Q: What surface does this nanobody cover on its target, a DUF4314 domain-containing protein from Bacillota?

The target is: MNLNIERIKEKYPVGTRIKLKYMDDDYAVPSGTCGAVDFVDDEGQIHMLWDNGRTLALIDGLDDFEIIDIEKGIKI

The starting binder is: QWQLVESGGGLVQAGGSLRLSCTASGFTSDIRIMAWYRQTAGNEREWVAFISDDGLTAYAKSVKGRFTISRDNAKNTVYLQMNSLKPEDTAVYYCATREPRPGRRYARMYWGQGTPVTVSS

The two are predicted to dock like this:
């Protein structure tokens, strides 16, 4: 069991709002794009619903991004 | 073969309401997230709202408080209740879901055909 992956899953629950600062990929999502976390997979990748319809996953420790607001899940 | 079928779009006066529906079928894996996006001519698609299979919701700032997303998991159907509509809400509305590829940086988005919404002033 990889405890680091479980910590990533706890840090980025479904609905967490993220702003991308830099993504190291040939097909990177543009810097400044916002999105919401779909889920963190068992390899530690953070799967995203980007606001512009892009889908590339984030890699914590490689990509540069920030949490904007973690209170955007269920509020009813 | 998979399908995402939107319905409920149309012409409405400002201040009015519409309810969009989208039914998913033919997917080989469980659908975790269903989302609504919208697009105006000459612009990229813009996220509106999403709902997870366990009922977590999130909304774009421009629609929060006016739009409500809901879901019937037994029917694989997502709804978007749009109230207090403004001319700025005029767009083609797309139902979307994401096929996660665990271990893969790239995942596929699935899009419906879109349902046009026009809000007249």
């Amino acid at each position: 069991m990889n405890l680091n992956i479980e910590r990533i899953k706890e840090k980025y629950p479904v609905g967490t709002r993220i702003k991308l600062k830099y993504m190291d990929d040939d097909y990177a999502v543009p810097s400044g794009t916002c999105g919401a976390v779909d889920f963190v997979d068992d390899e530690g990748q953070i799967h995203m619903l980007w606001d512009n319809g892009r889908t590339l996953a984030l890699i914590d420790g490689l990509d540069d991004f920030e949490i904007i607001d973690i209170e955007k899940g269920i509020k009813i | 073969q998979w399908q995402l079928v939107e319905s409920g779009g149309g012409l409405v006066q400002a201040g009015g309401s519409l309810r969009l529906s989208c039914t998913a079928s033919g997917f080989t894996s469980d659908i975790r997230i269903m989302a609504w996006y919208r697009q105006t001519a000459g612009n990229e698609r813009e996220w509106v709202a999403f709902i997870s299979d366990d009922g977590l919701t999130a909304y774009a700032k421009s629609v929060k408080g006016r739009f409500t997303i809901s879901r019937d998991n037994a029917k694989n159907t997502v709804y978007l209740q749009m109230n207090s509509l403004k001319p700025e809400d005029t767009a083609v509305y797309y139902c979307a879901t994401r096929e996660p590829r665990p271990g893969r940086r790239y995942a596929r988005m699935y899009w419906g055909q879109g349902t046009p919404v026009t809000v007249s002033s």

A: It covers several strands and their neighboring loops, where acidic target residues such as Asp25, Asp38 and Asp63 mix with nonpolar ones such as Val14, Phe39 and Leu49. Every structure and outcome here is computed, and none is measured.

Q: Each round builds on the best design so far, the incumbent. Is binding gained or reduced with the binder swap Leu56→Trp?

A: Neither; predicted binding is about unchanged, so the incumbent stays. In CDR2, leucine rests against the target's Val14 and Ile74. Tryptophan also reaches Gly73 and Lys75, and its neighbors form hydrogen bonds to that loop's backbone, but the added contact brings no clear benefit.

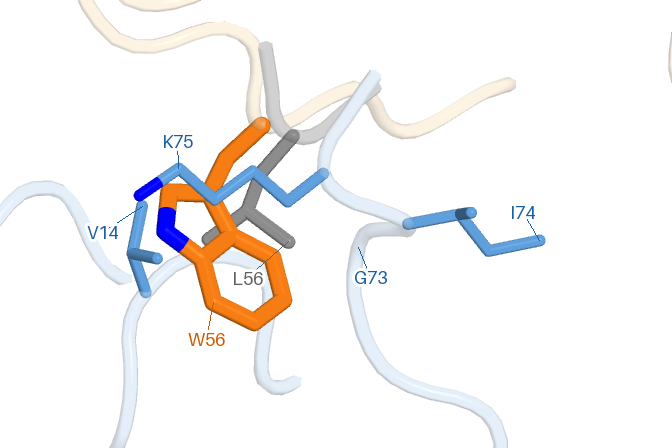
Leu56→Trp, with the old side chain in gray, the new one in orange, and target Val14, Gly73, Ile74 and Lys75 in blue. These views use one predicted model apiece and draw its polar contacts as dashes; a bond that most other predictions lack is treated as absent in the text.

Q: What does Gly103→Thr do to binding?

A: Predicted binding becomes weaker. This CDR3 glycine hydrogen-bonds through its backbone to the target's Asp41 and Gln45. The variant cannot be placed reliably, so it is only an inference that a branched side chain crowds or strains the loop.

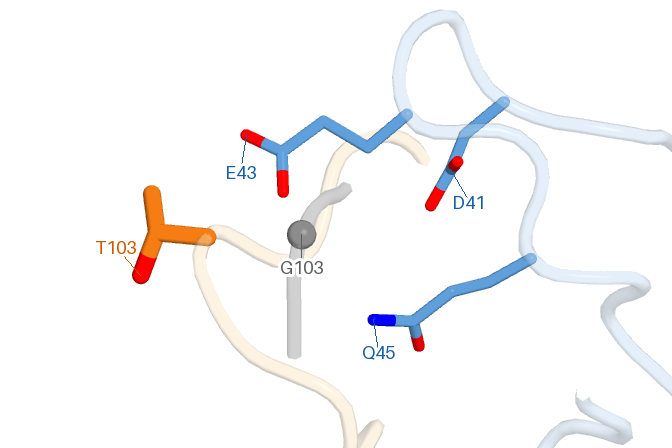
Gly103→Thr laid onto the incumbent's pose, beside target Asp41, Glu43 and Gln45.

Q: I need a binder at least as good as the incumbent. Does Tyr106→Trp clear that bar?

A: Yes, it is predicted to match the incumbent, though it doesn't replace it. The CDR3 tyrosine hydrogen-bonds to the target's Asp25 and lies against its Tyr27 and Leu56. Tryptophan keeps only the latter two contacts, suggesting that the hydrogen bond is dispensable.

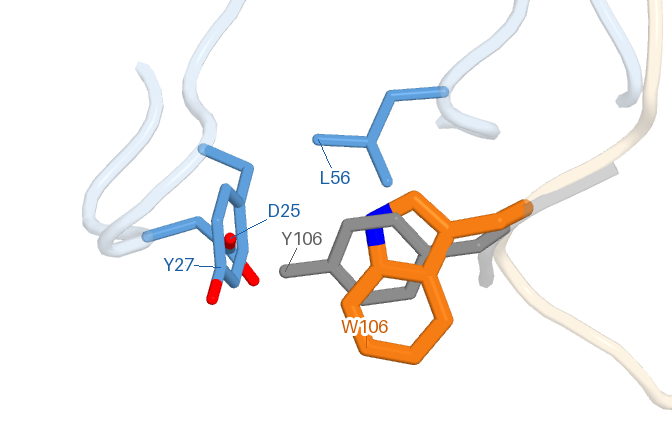
Tyr106→Trp beside target Asp25, Tyr27 and Leu56.

Q: With Arg105→Thr, would the binder hold on more firmly?

A: No, far less firmly in the prediction. This CDR3 arginine forms salt bridges with the target's Asp25 and Asp63, touches Ile59, and makes backbone hydrogen bonds to Gln45 and Ala57. The variant has no dependable pose, but short, neutral threonine could not supply those salt bridges.

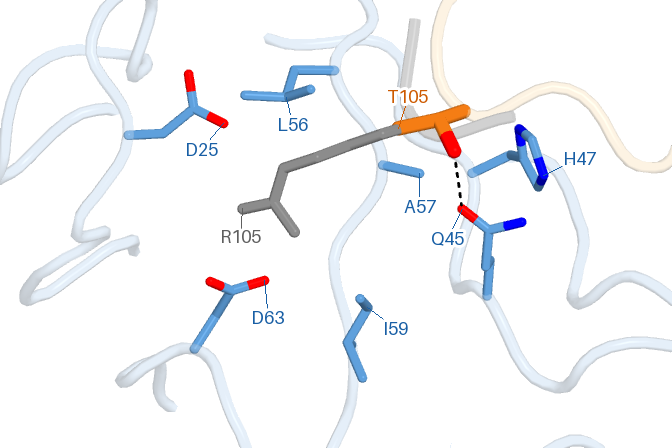
Arg105→Thr among target Asp25, Gln45, Ala57, Ile59 and Asp63.

Q: Claim: Ala107→Asn makes a better binder than the incumbent. Agree or disagree?

A: Disagree; it is modelled as about equal, and alanine stays. Both residues hydrogen-bond to the target's Thr55 through the CDR3 backbone. Asparagine adds a hydrogen bond to the target's His47, which may only repay the cost of taking its amide out of water.

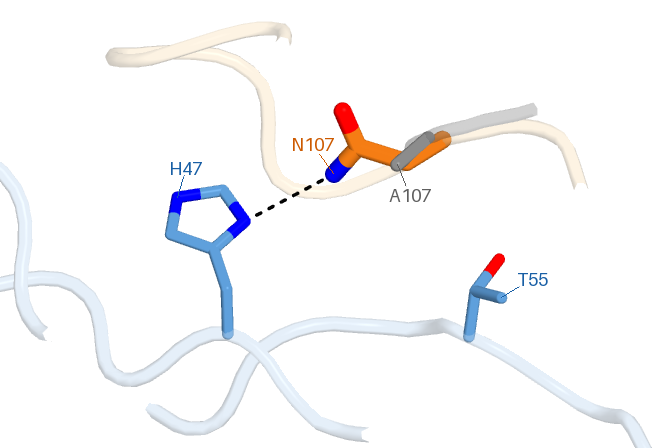
Ala107→Asn beside target His47 and Thr55.

Q: Is binding gained or reduced with Arg32→Lys and Gly55→Ser together?

A: Reduced, the prediction says. Arg32 in CDR1 holds the target's Asp38 by a salt bridge and a hydrogen bond to its backbone, and leans on Phe39. Gly55 in CDR2 has no steady contact. The variant's placement is uncertain, and neither swap can be blamed alone.

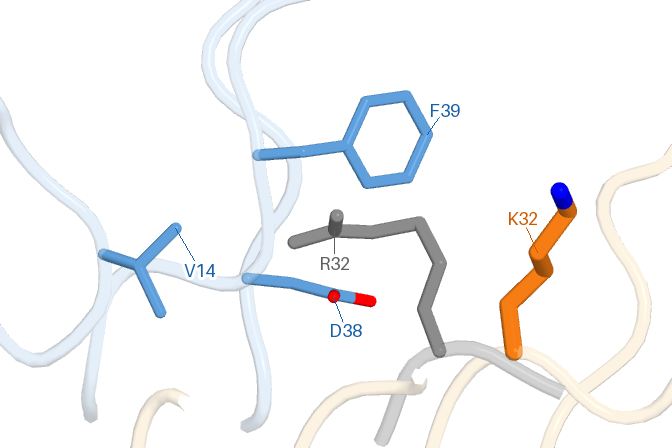
Arg32→Lys with target Val14, Asp38 and Phe39.

Q: What consequence does Arg105→Leu have?

A: Computed binding becomes far weaker, with no trustworthy pose. Leucine might suit the target's Ile59, but it cannot replace arginine's pairing with Asp25 and Asp63. Since threonine also fares badly, this position probably needs length and positive charge.

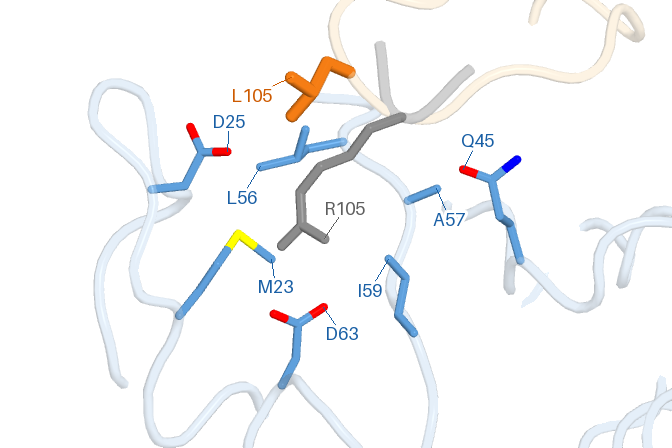
Arg105→Leu among target Met23, Asp25, Ile59 and Asp63.

Q: Does Phe50→Gln with Ala58→Gln at least match the incumbent?

A: No, it is predicted to fall far short. Both positions are in CDR2, where Phe50 covers the target's Gly15 and Ala36 and Ala58 makes no lasting contact. Losing a nonpolar ring could be costly, but the swaps come together and the variant's contacts are unresolved.

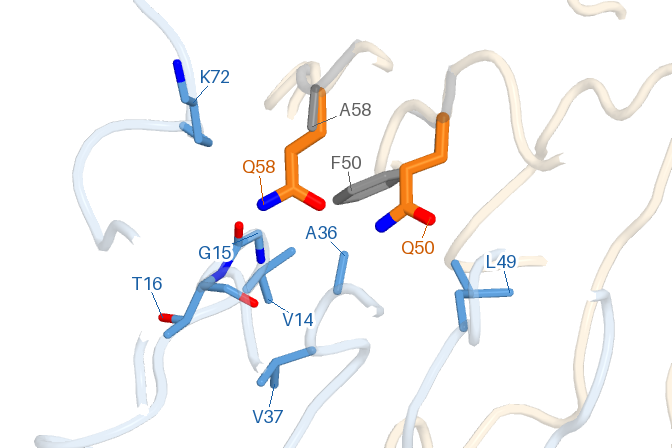
Phe50→Gln and Ala58→Gln laid onto the incumbent's pose, near target Val14, Gly15, Ala36 and Leu49.

Q: Would Arg98→Lys give a firmer hold?

A: Yes, the predicted hold is firmer, and this variant becomes the incumbent. Arginine, in CDR3, forms a salt bridge with the target's Asp38 and hydrogen bonds to His47 and the backbones of Met48 and Thr55. Lysine keeps the bridge, loses those hydrogen bonds, and nestles against Met48, Leu49 and Thr55. Its smaller tip may fit more easily, though the contacts alone don't explain the gain.

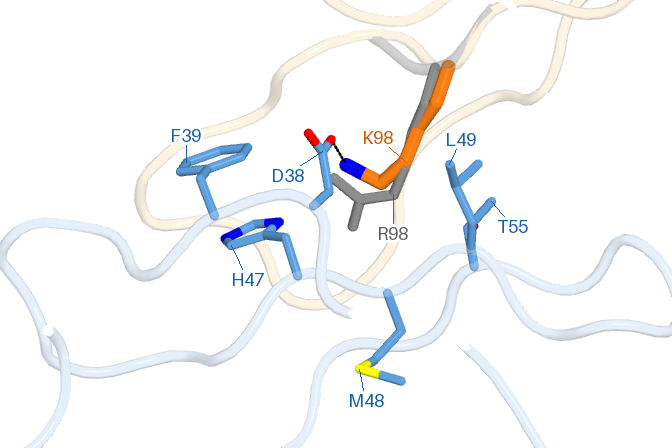
Arg98→Lys among target Asp38, His47, Met48, Leu49 and Thr55.

Q: Claim: Pro102→Arg improves on this new incumbent. Agree or disagree?

A: Disagree; it is expected to bind far worse. The CDR3 proline sits against the target's Phe39. Arginine trades that for a salt bridge with Asp42, while the binder's Arg105 loses its packing against target Ala57. Proline's rigid ring may help keep the loop in shape.

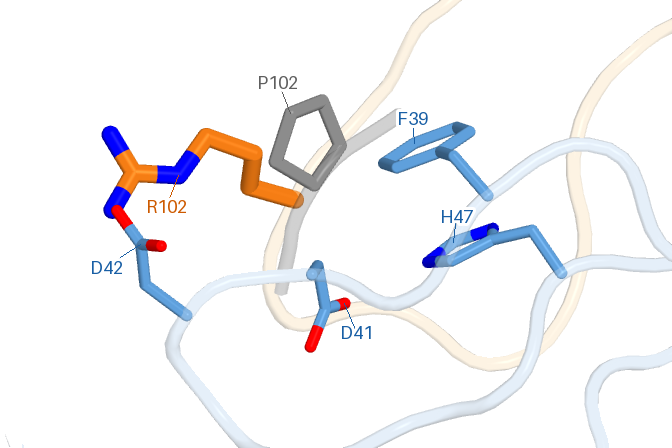
Pro102→Arg beside target Phe39, Asp41, Asp42 and His47.

Q: Is binding gained or reduced with Lys98→Tyr?

A: Predicted binding is greatly reduced. Tyrosine still touches the target's Leu49 and Thr55, but offers Asp38 a hydrogen bond in place of a salt bridge. The binder's Arg32 also loses its bond to that aspartate's backbone. Lost charge and added bulk may both matter.

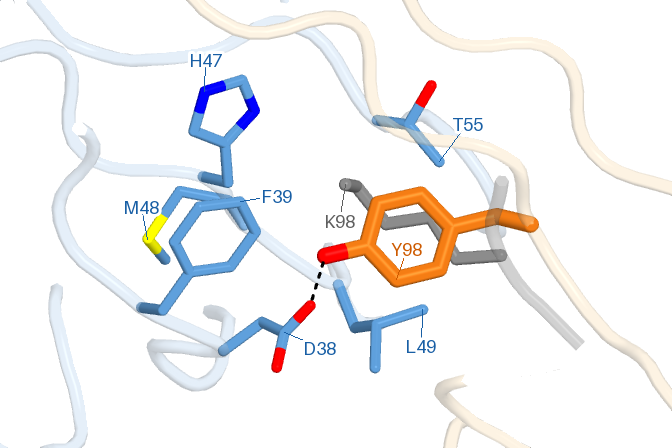
Lys98→Tyr among target Asp38, Met48, Leu49 and Thr55.

Q: How does Phe50→Ala affect binding?

A: Modelled binding becomes weaker. In the incumbent, the ring spans the target's Val14, Gly15, Ala36 and Leu49, whereas alanine only grazes Leu49. This lone swap suggests that the patch needs a large nonpolar side chain to cover it.

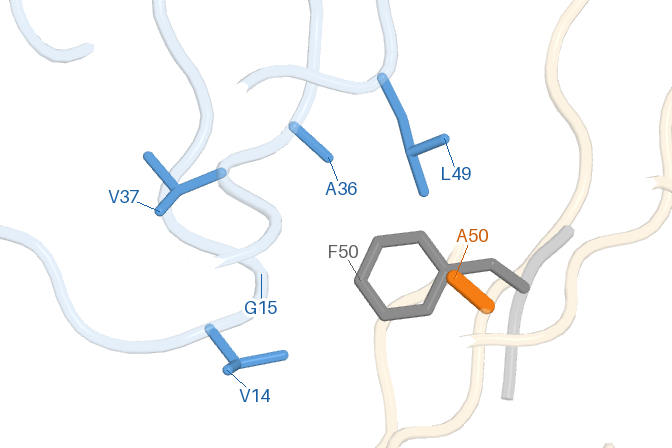
Phe50→Ala beside target Val14, Gly15, Ala36 and Leu49.

Q: Is the Ala58→Phe variant at least as good as the incumbent?

A: Yes, it surpasses it in the prediction, and Phe58 is carried forward with Lys98. Where alanine has no steady partner, the ring meets the target's Val14, Gly15 and Gly73, plausibly burying more nonpolar surface. The binder's Thr57 shifts its backbone pairing from target Gly73 to Ile74, and its Tyr106 loses the hydrogen bond to target Asp25.

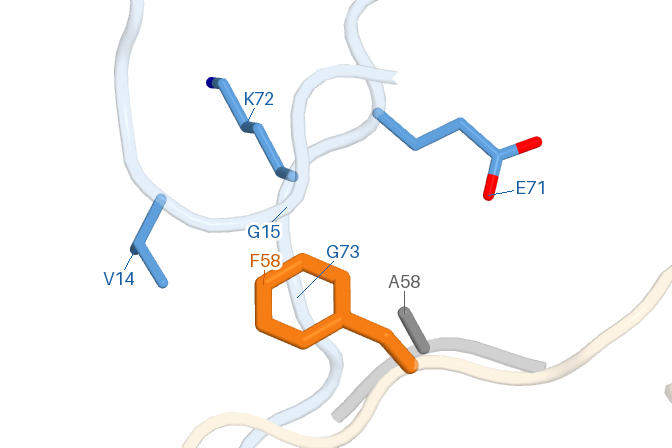
Ala58→Phe beside target Val14, Gly15 and Gly73.

Q: With Leu56→Val, would the binder grip more firmly?

A: No, the computed grip is far weaker. The binder's leucine now lies against the target's Gly73 and Lys75, while valine merely brushes Ile74. Since tryptophan is tolerated in the starting design, reach seems to matter here, and valine is probably too short.

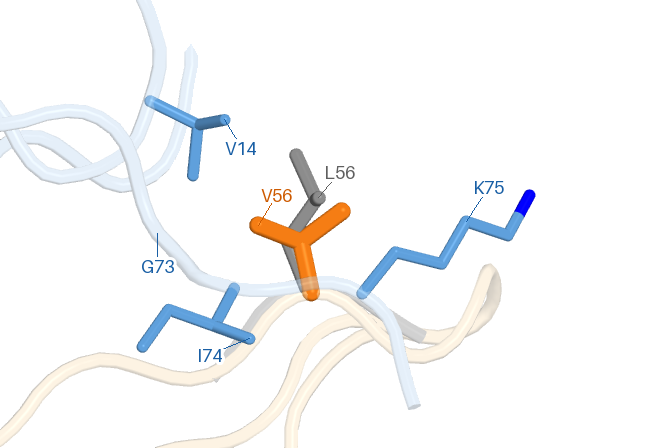
Leu56→Val beside target Val14, Gly73, Ile74 and Lys75.

Q: Claim: Tyr106→Glu beats the incumbent. Agree or disagree?

A: Disagree; predicted binding is about equal, so tyrosine stays. In this incumbent it touches only the target's Leu56. Glutamate keeps that contact and adds Thr55 and a salt bridge with target Arg54, while the binder's Lys98 loses packing against Asp38. The changes may offset each other.

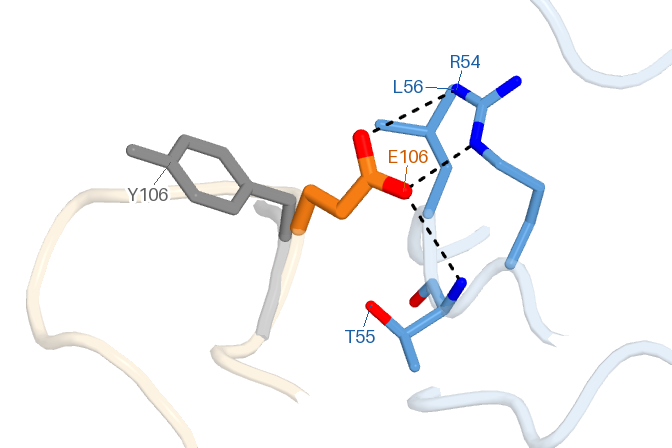
Tyr106→Glu beside target Arg54, Thr55 and Leu56.

Q: What consequence do Ser52→Ile and Arg104→Thr have together?

A: Predicted binding becomes stronger, and both are kept. Position 52 in CDR2 skims the target's Val14 before and after. Position 104 in CDR3 stays in faint contact with Gln45 and His47, and now Asp41 too. Elsewhere, the binder's Gly55 and Arg105 gain backbone hydrogen bonds to target Ile76 and Gln45 respectively, and its Pro102 meets Asp41. The loops may settle better, but neither swap can take the credit alone.

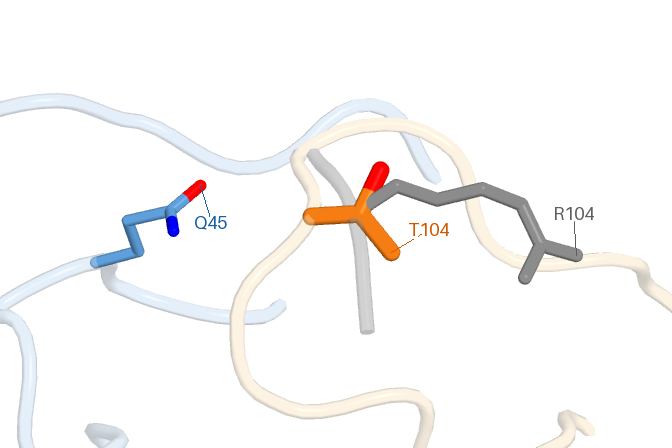
Arg104→Thr beside target Gln45.

Q: Which design comes out best overall?

A: The one carrying Ser52→Ile, Ala58→Phe, Arg98→Lys and Arg104→Thr. It is predicted to bind far better than the start, and its interface is modelled with confidence.

Its sequence is: QWQLVESGGGLVQAGGSLRLSCTASGFTSDIRIMAWYRQTAGNEREWVAFIIDDGLTFYAKSVKGRFTISRDNAKNTVYLQMNSLKPEDTAVYYCATKEPRPGTRYARMYWGQGTPVTVSS

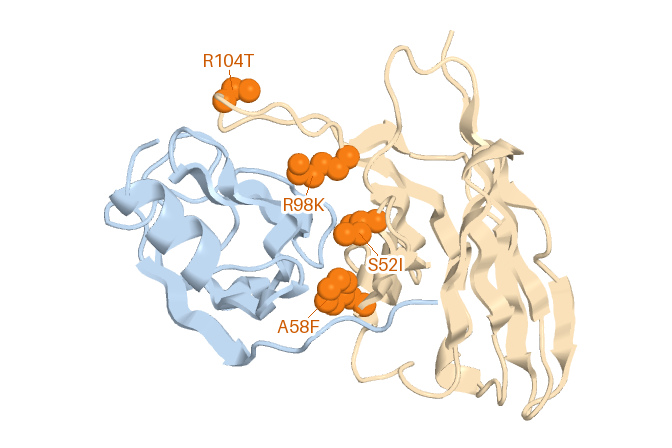
The whole final complex, with the target in pale blue, the binder in pale orange, and the side chains that differ from the start as orange spheres.

Q: So what does this target want from a binder?

A: The predictions favor long, positive side chains facing its aspartates: binder Arg105 at Asp25 and Asp63, and Lys98, in preference to arginine, at Asp38. The binder's Arg32 also pairs with Asp38, though it is never swapped alone. In CDR2 they favor Phe50 and Phe58 over the patch around target Val14 and Gly15, and at least leucine's reach at position 56. In CDR3 they favor keeping Pro102 and Gly103, probably for loop shape. Ile52 and Thr104 are supported only as a pair, while positions 106 and 107 tolerate the swaps tried.

They argue against neutral residues at binder positions 98 and 105, smaller side chains at 50 and 56, and giving up Pro102 for a new salt bridge.